The binder, an antibody Fv, covered a surface made of two helices, a loop between them and a neighbouring strand on the GIY-YIG domain of UvrABC system protein C from Porphyromonas gingivalis. Several arginines lay around exposed aromatic side chains on this face. All structures and changes in binding described here were predicted by computation, and none was measured.

Target sequence: EKPGCYQYFDEDGKVIYVGKAKNLRRRVSSYFYKEHADRKTRILVRQIRSIKYIVVDSEGDALLLENSLIKEYQPRYNV

Starting design: VH: EVQLVESGGGLVQPGGSLRLSCAASGFTLSSYWMHWVRQAPGKGLEWVAVIYPNTGITAYADSVKGRFTISADTSKNTAYLQMNSLRAEDTAVYYCARVSMVGDELQYYWGQGTLVTVSS VL: DIQMTQSPSSLSASVGDRVTITCRASQDSVMEQAWYQQKPGKAPKLLIYSDNILQSGVPSRFSGSGSGTDFTLTISSLQPEDFATYYCQQMYLFTQTFGQGTKVEIK

Folding the sequences together gives this model.
Amino acid sequence: EKPGCYQYFDEDGKVIYVGKAKNLRRRVSSYFYKEHADRKTRILVRQIRSIKYIVVDSEGDALLLENSLIKEYQPRYNV
Amino acid sequence: EVQLVESGGGLVQPGGSLRLSCAASGFTLSSYWMHWVRQAPGKGLEWVAVIYPNTGITAYADSVKGRFTISADTSKNTAYLQMNSLRAEDTAVYYCARVSMVGDELQYYWGQGTLVTVSS
Amino acid sequence: DIQMTQSPSSLSASVGDRVTITCRASQDSVMEQAWYQQKPGKAPKLLIYSDNILQSGVPSRFSGSGSGTDFTLTISSLQPEDFATYYCQQMYLFTQTFGQGTKVEIK
Repeated sequence: EKPGCYQYFDEDGKVIYVGKAKNLRRRVSSYFYKEHADRKTRILVRQIRSIKYIVVDSEGDALLLENSLIKEYQPRYNV
Repeated sequence: EVQLVESGGGLVQPGGSLRLSCAASGFTLSSYWMHWVRQAPGKGLEWVAVIYPNTGITAYADSVKGRFTISADTSKNTAYLQMNSLRAEDTAVYYCARVSMVGDELQYYWGQGTLVTVSS
Repeated sequence: DIQMTQSPSSLSASVGDRVTITCRASQDSVMEQAWYQQKPGKAPKLLIYSDNILQSGVPSRFSGSGSGTDFTLTISSLQPEDFATYYCQQMYLFTQTFGQGTKVEIK
């Protein structure tokens, strides 16, 4: 129920996706029990082995942090 | 209406094998996260395994990894739990469950369970 | 791995009492938590999902709260049919972890 950014890691410990959410718990949970019609999402989910997250104070902060993390790690499954 | 019916439980000797089935009706199995959860007599619930047939994702509890295999046959709309190298501590009622987000709603459906007894 | 510890292991209460059951996770999974009710000889029944959302058909006297590592199930006015064992459940990645259960007995 708090905004933040999440990072998914693969088997080798590499960051493979960064996302943000208004409700972090709802968003992260949905990856692991929701039907995924999109092929890229289905492929991503098969690779996830761990999660790291950062809670922030606002949706604006989450957007900024997300952009910074994507720039830093250039995750494979981010556009 | 969603229904899950487990079968295949019974008495088996230690070291033996048993295959449980979970026949699903009212939905297409391949699109849902299917779990096995067990409960030893007088004890609490213990998660065992999960399969998402559309992607082939599987995961297992450490207590059964290497001995149990979860699978699905989408043509029969049925999930399976192959249990090998059984031990006394595997004695339990085994439930299959559909635990999936459908839209914005998390749905939990459980079968009635099938008893596995591992004893000499 | 996340471990769930419920408190208390059992309790006795009178009809009409407010009952509170707590569950602590060993770490914050950043994933949603649920509560189940189980009566002898029956499969578990979902009461609360997504931390605090009441399952359809479950009486409004049941409520869930908490986040992170500390979660609470509350029964605002205990009824005779609430005699059961209650389990918290936490997801992490593809797996689930259940608490050890809390047996609620009616005095």

Binder residues carry H: for the heavy chain or L: for the light chain, and target residues have no prefix. Numbering runs sequentially along each chain rather than following an antibody scheme. Each variant was built on, and compared with, the best design up to that point, called the current lead.

H:W33->Q, in CDR-H1, was predicted to boost binding. The tryptophan had rested against F32 and Y33. Glutamine stayed in contact with Y33 and hydrogen-bonded to the backbone of both residues, although H:M101 lost touch with K34. The exposed backbone at this helix end probably suited a slender amide better than a bulky ring. The variant became the current lead.

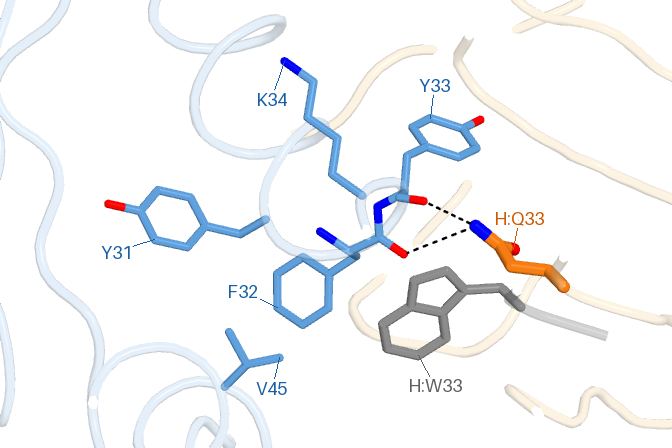
H:W33->Q beside F32, Y33 and K34, with the old side chain in gray, the new one in orange and target residues in blue. Only one of the repeated predictions is pictured each time, with dashes for its possible hydrogen bonds; a bond that most other predictions lack is treated as absent in the text.

L:L93->I, in CDR-L3, was predicted to weaken binding. Isoleucine kept the leucine's contacts with F32, R49 and I51, and added S50 and a backbone hydrogen bond to Y33. Elsewhere, H:M101 regained K34, while H:T55 lost its backbone hydrogen bond to R46. These exchanges gave no clear explanation, though branching next to the backbone may have fitted the site less well. Leucine was retained.

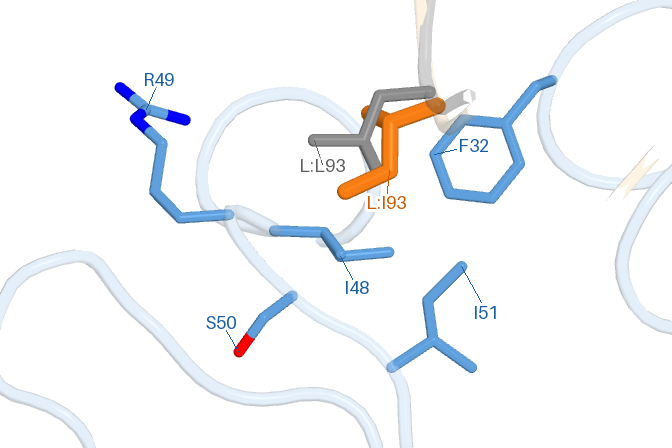
L:L93->I among F32, R49, S50 and I51.

With L:V30->Y in CDR-L1, the design was predicted to bind better. Valine had touched V28 and Y53, whereas tyrosine lay along the strand, across I51, K52 and Y53. H:M101 also recovered its contact with K34. The larger, uncharged side chain plausibly covered strand surface that valine could not reach. This substitution joined H:Q33 in the current lead.

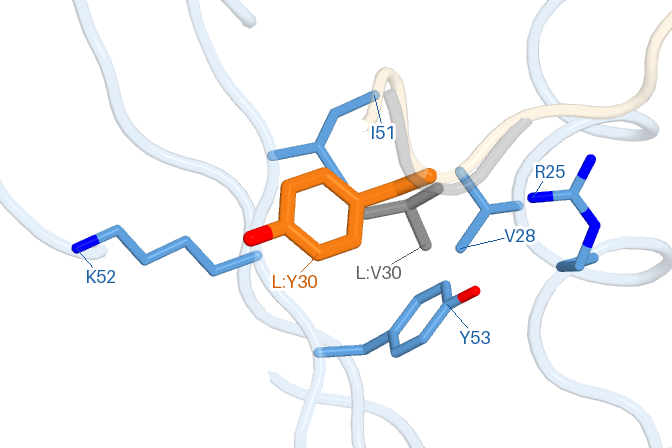
L:V30->Y near V28 and the strand residues I51, K52 and Y53.

L:Y30->R was predicted to diminish binding. Arginine still met I51 and Y53 and made a backbone hydrogen bond with Y53, and L:L93 gained one with Y33, but the contact with K52 disappeared. A positive charge close to K52 and R25 was a likely liability, so tyrosine stayed.

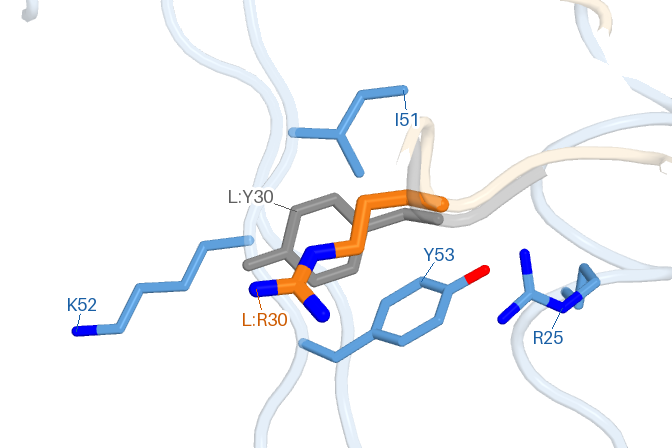
L:Y30->R with R25, I51, K52 and Y53.

The CDR-L3 pair L:L93->I/L:F94->Y was predicted to bind worse than the current lead. Position 93 traded I48 for S50. At position 94, tyrosine preserved the phenylalanine's contacts with F32 and V45 and added a hydrogen bond to the V45 backbone. The heavy chain gained bonds to the backbone of F32 and Y33, but the main-chain hydrogen bond between H:M101 and Y33 was lost. Isoleucine had already been unfavorable alone and may have accounted for the result. Neither substitution was kept.

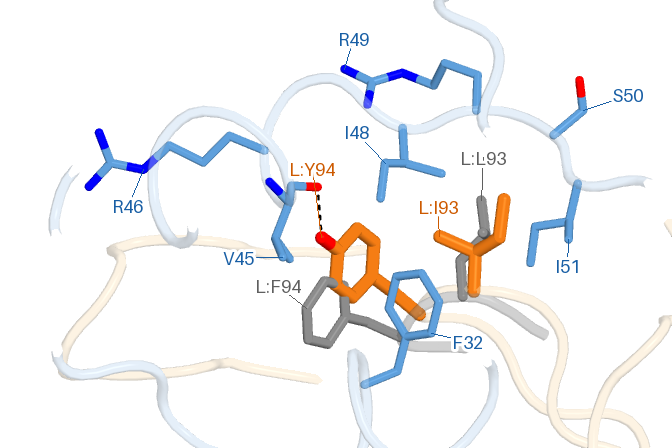
L:L93->I/L:F94->Y with F32, V45, I48, R49, S50 and I51.

L:M31->L, in CDR-L1, was also predicted to weaken binding. Like methionine, leucine made a backbone hydrogen bond to R25 and touched S29, F32 and I51, and it reached V28 as well. H:Q33 and H:Y52 gained bonds to the target backbone, while H:M101 lost its bond to Y33. The local contacts did not explain the outcome, although flexible, unbranched methionine may have settled more easily between helix and strand. It remained in place.

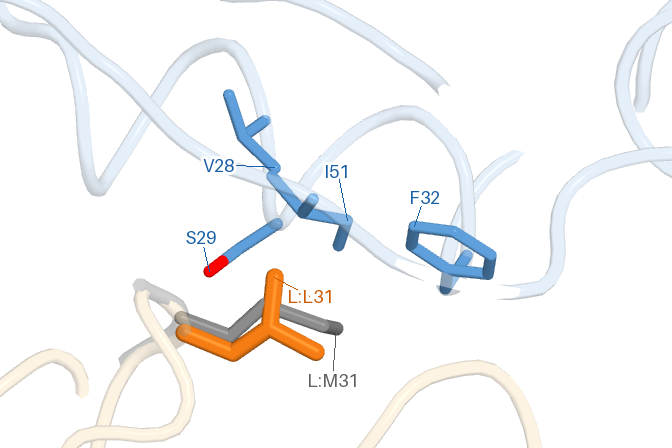
L:M31->L beside V28, S29, F32 and I51.

Predicted binding diminished with H:I57->K in CDR-H2. Isoleucine had leaned on R46. Lysine gave up that contact and brought its positive charge near R49, and the bond between H:M101 and Y33 was again missing. Repulsion on this arginine-rich edge, together with the lost nonpolar contact, was a reasonable explanation. The lead kept isoleucine.

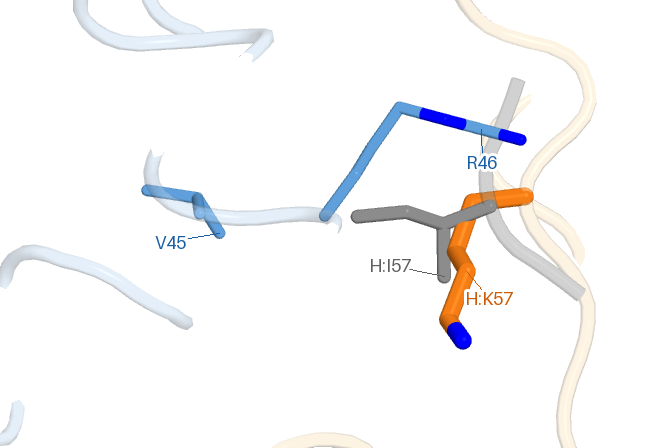
H:I57->K next to V45 and R46.

The L:Y30->W variant was predicted to bind worse. Tryptophan covered I51, K52 and Y53 just as tyrosine had, and added a hydrogen bond to the I51 backbone. Across the interface, H:Q33 and H:Y52 gained backbone partners as H:M101 lost its bond to Y33. Nothing at the strand itself accounted for the decline, but the double ring may have been large enough to shift the binder. Tyrosine was retained.

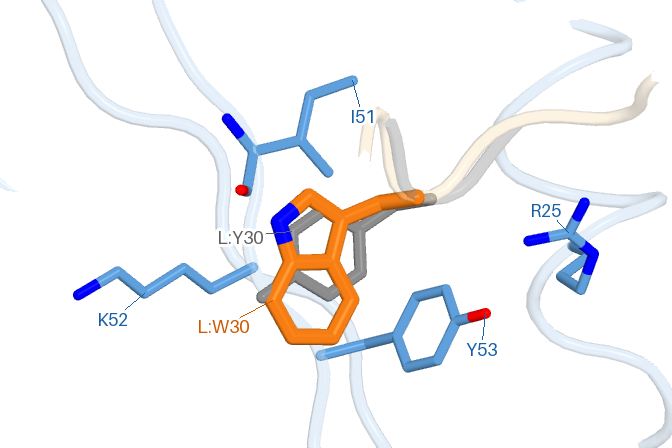
L:Y30->W against I51, K52 and Y53, with R25 nearby.

L:S50->E, in CDR-L2, was predicted to diminish binding. Serine had only grazed R26, while glutamate lay against it and formed a salt bridge. However, R26 already had a partner in L:E32, and the new acid sat next to L:D51, so crowding of negative charge may have outweighed the gain. The H:M101 bond to Y33 was lost here too. The substitution was dropped.

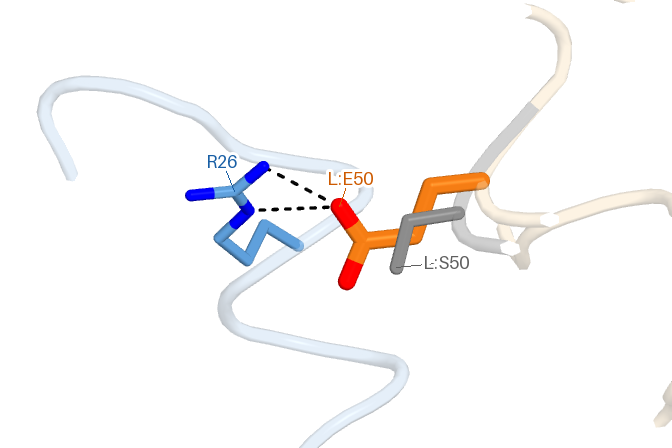
L:S50->E facing R26.

L:Y30->R/L:L93->P was predicted to weaken binding severely. In the current lead, the tyrosine covered I51 to Y53 and the leucine sat among F32, I48, R49 and I51. The variant could not be placed reliably on the target, so no new contacts could be read. Arginine alone had done less harm, which pointed to proline or to the combination. The lead was unchanged.

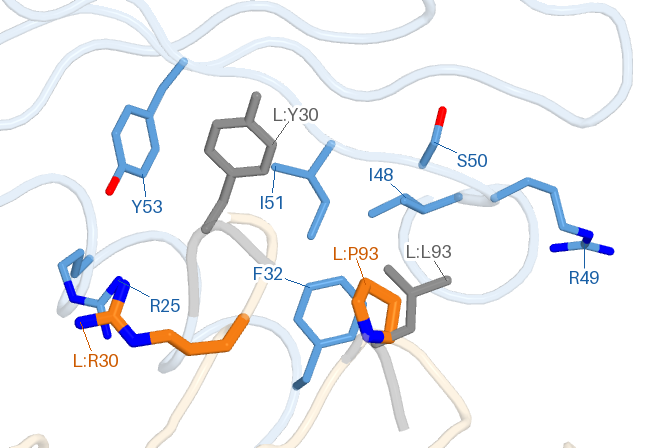
L:Y30->R/L:L93->P overlaid on the current lead's pose, with R25, F32, R49, I51 and Y53.

L:D51->E, in CDR-L2, left predicted binding about the same. Aspartate had formed a salt bridge with R25, whereas the longer glutamate made only marginal contact. This bridge seemed dispensable, perhaps because L:D28 also paired with R25. With nothing gained, aspartate stayed.

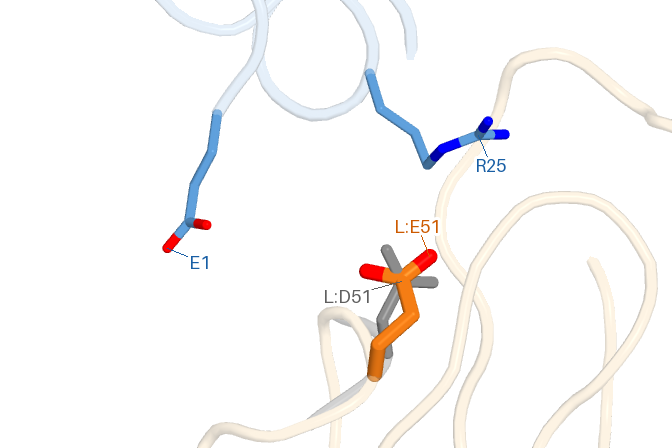
L:D51->E near E1 and R25.

With L:D28->W in CDR-L1, the design was predicted to bind worse. The substitution exchanged a salt bridge to R25 for a contact between tryptophan and Y53. The added ring contact apparently did not make up for removing an acid beside this basic surface, and aspartate was kept.

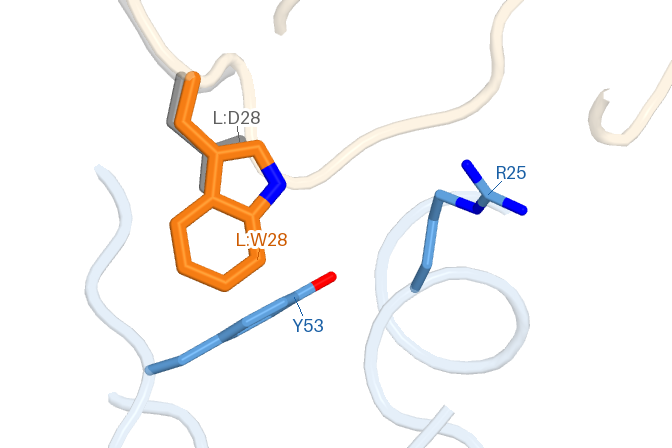
L:D28->W with R25 and Y53.

L:L93->P on its own was predicted to diminish binding sharply. Leucine had filled the site formed by F32, I48, R49 and I51, and with proline the model again found no dependable placement for the binder. Proline was therefore sufficient for a large predicted loss without L:R30. It probably both shortened the side chain and constrained the CDR-L3 backbone. Leucine remained.

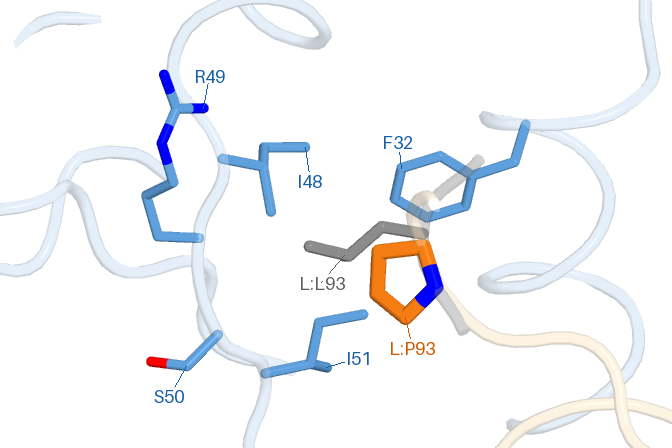
L:L93->P with F32, I48, R49, S50 and I51.

The CDR-H2 pair H:Y52->R/H:T55->Y was predicted to strengthen binding. The original tyrosine at 52 had only skimmed K34, E35 and H36. Arginine formed a salt bridge with E35 and hydrogen-bonded to the backbone of F32 and K34. At 55, threonine had touched R42 and made a backbone hydrogen bond to R46. Tyrosine instead lay against H36, R42 and V45, with hydrogen bonds to the H36 side chain and the backbone of K34 and H36.

Nearby, H:Q33 gained hydrogen bonds with Y33 and E35, and H:N54 gained one with R42. The two new side chains appeared to grip a loop that had been only lightly engaged, with E35 offering a positive charge a rare partner on this face. Their separate contributions could not be told from this variant. Both entered the current lead.

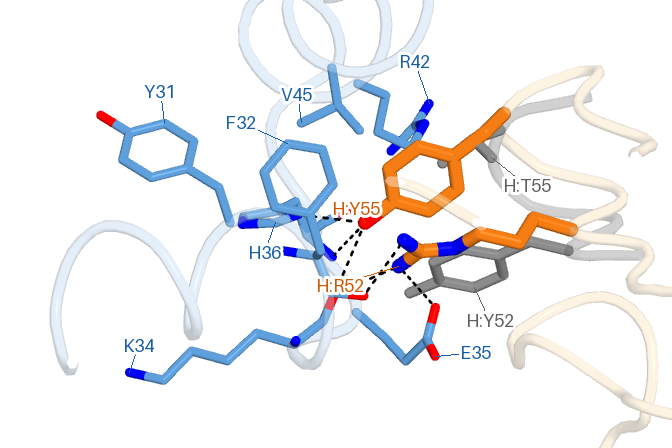
H:Y52->R/H:T55->Y around F32, K34, E35, H36, R42 and V45.

L:F94->Y alone made no appreciable difference to predicted binding. The ring kept its contacts with F32, V45 and R46, and the hydroxyl added hydrogen bonds to R49 and the backbone of V45, R46 and I48. Meanwhile, the H:Q33 bond to Y33 and the L:D51 bridge to R25 were lost, so gains and losses may have cancelled. The result was consistent with isoleucine having caused the decline in the earlier CDR-L3 pair, although the lead had since changed. Phenylalanine stayed.

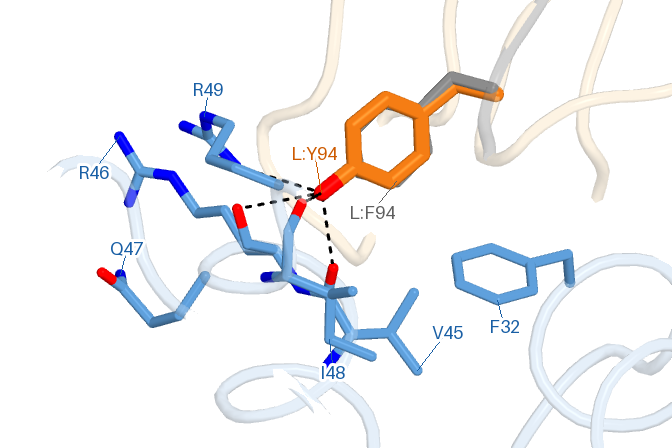
L:F94->Y among F32, V45, R46, I48 and R49.

H:Y55->V was predicted to weaken binding. Valine behaved much like the original threonine, touching R42 and R46 and making a backbone hydrogen bond to R46. The tyrosine's links to K34, H36 and V45 vanished, as did the bonds recently gained by H:Q33 and H:N54. This suggested that the long ring and its hydroxyl mattered in their own right when H:R52 was present. Tyrosine was kept.

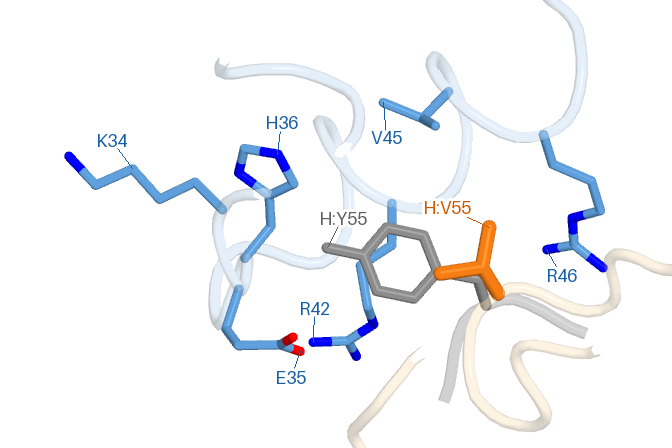
H:Y55->V with K34, H36, R42, V45 and R46.

The L:Y30->L variant was predicted to bind about as well as the current lead. Leucine touched I51 and Y53 but not K52. L:M31 lost its contact with I51 and its bond to R25, and L:D51 lost its salt bridge. Neither an aromatic ring nor contact with K52 therefore seemed essential, provided that an uncharged side chain of suitable size covered the strand. Tyrosine was left in place.

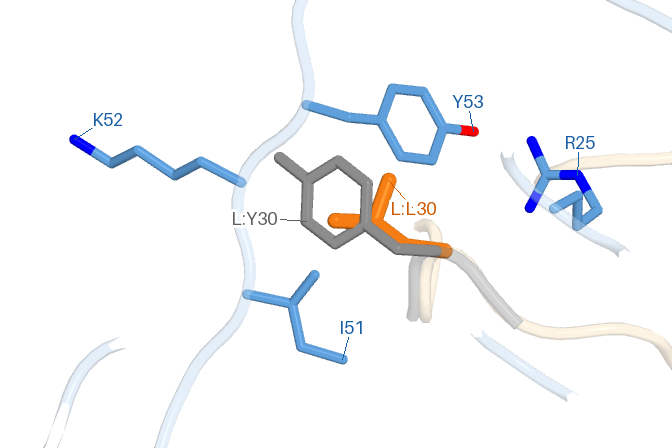
L:Y30->L beside R25, I51, K52 and Y53.

The best design overall combined H:W33->Q/H:Y52->R/H:T55->Y/L:V30->Y. It was predicted to bind far better than the starting design, and its interface was modelled with confidence.

Final design: VH: EVQLVESGGGLVQPGGSLRLSCAASGFTLSSYQMHWVRQAPGKGLEWVAVIRPNYGITAYADSVKGRFTISADTSKNTAYLQMNSLRAEDTAVYYCARVSMVGDELQYYWGQGTLVTVSS VL: DIQMTQSPSSLSASVGDRVTITCRASQDSYMEQAWYQQKPGKAPKLLIYSDNILQSGVPSRFSGSGSGTDFTLTISSLQPEDFATYYCQQMYLFTQTFGQGTKVEIK

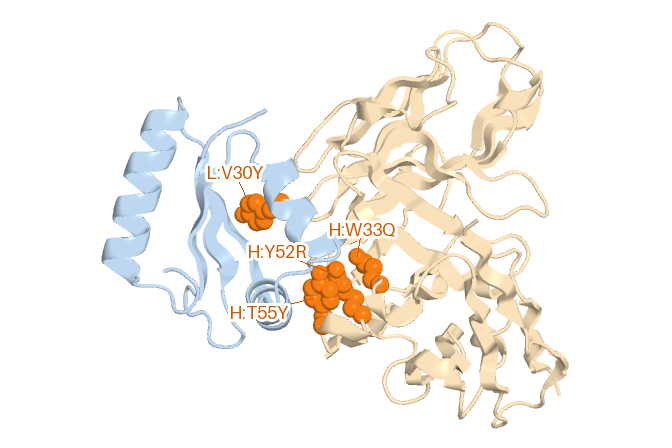
The whole final complex, with the target in pale blue, the binder in pale orange and the side chains that differ from the start as orange spheres.

For this target, the predictions favored a nonpolar core around F32 and Y33, supplied by L:M31, L:L93 and L:F94, with H:V99, H:M101, H:L106 and L:M91 against Y33. Shape mattered: methionine was preferred to leucine at L:31 and leucine to isoleucine at L:93, while L:94 accepted phenylalanine or tyrosine. Along F32 to H36, the models favored side chains able to hydrogen-bond to the target backbone, namely glutamine at H:33 and the pairing of arginine at H:52, facing E35, with tyrosine at H:55. The strand at I51 to Y53 was best covered by tyrosine or leucine at L:30. Aspartate at L:28 suited R25, and isoleucine at H:57 suited R46.

The predictions argued most strongly against proline at L:93. They also disfavored positive charge at L:30 or H:57, tryptophan at L:28 or L:30, a short side chain at H:55, and an extra acid at L:50. An added hydrogen bond or salt bridge often brought no predicted benefit, and several such variants also lost the main-chain bond between H:M101 and Y33, a contact that appeared worth preserving.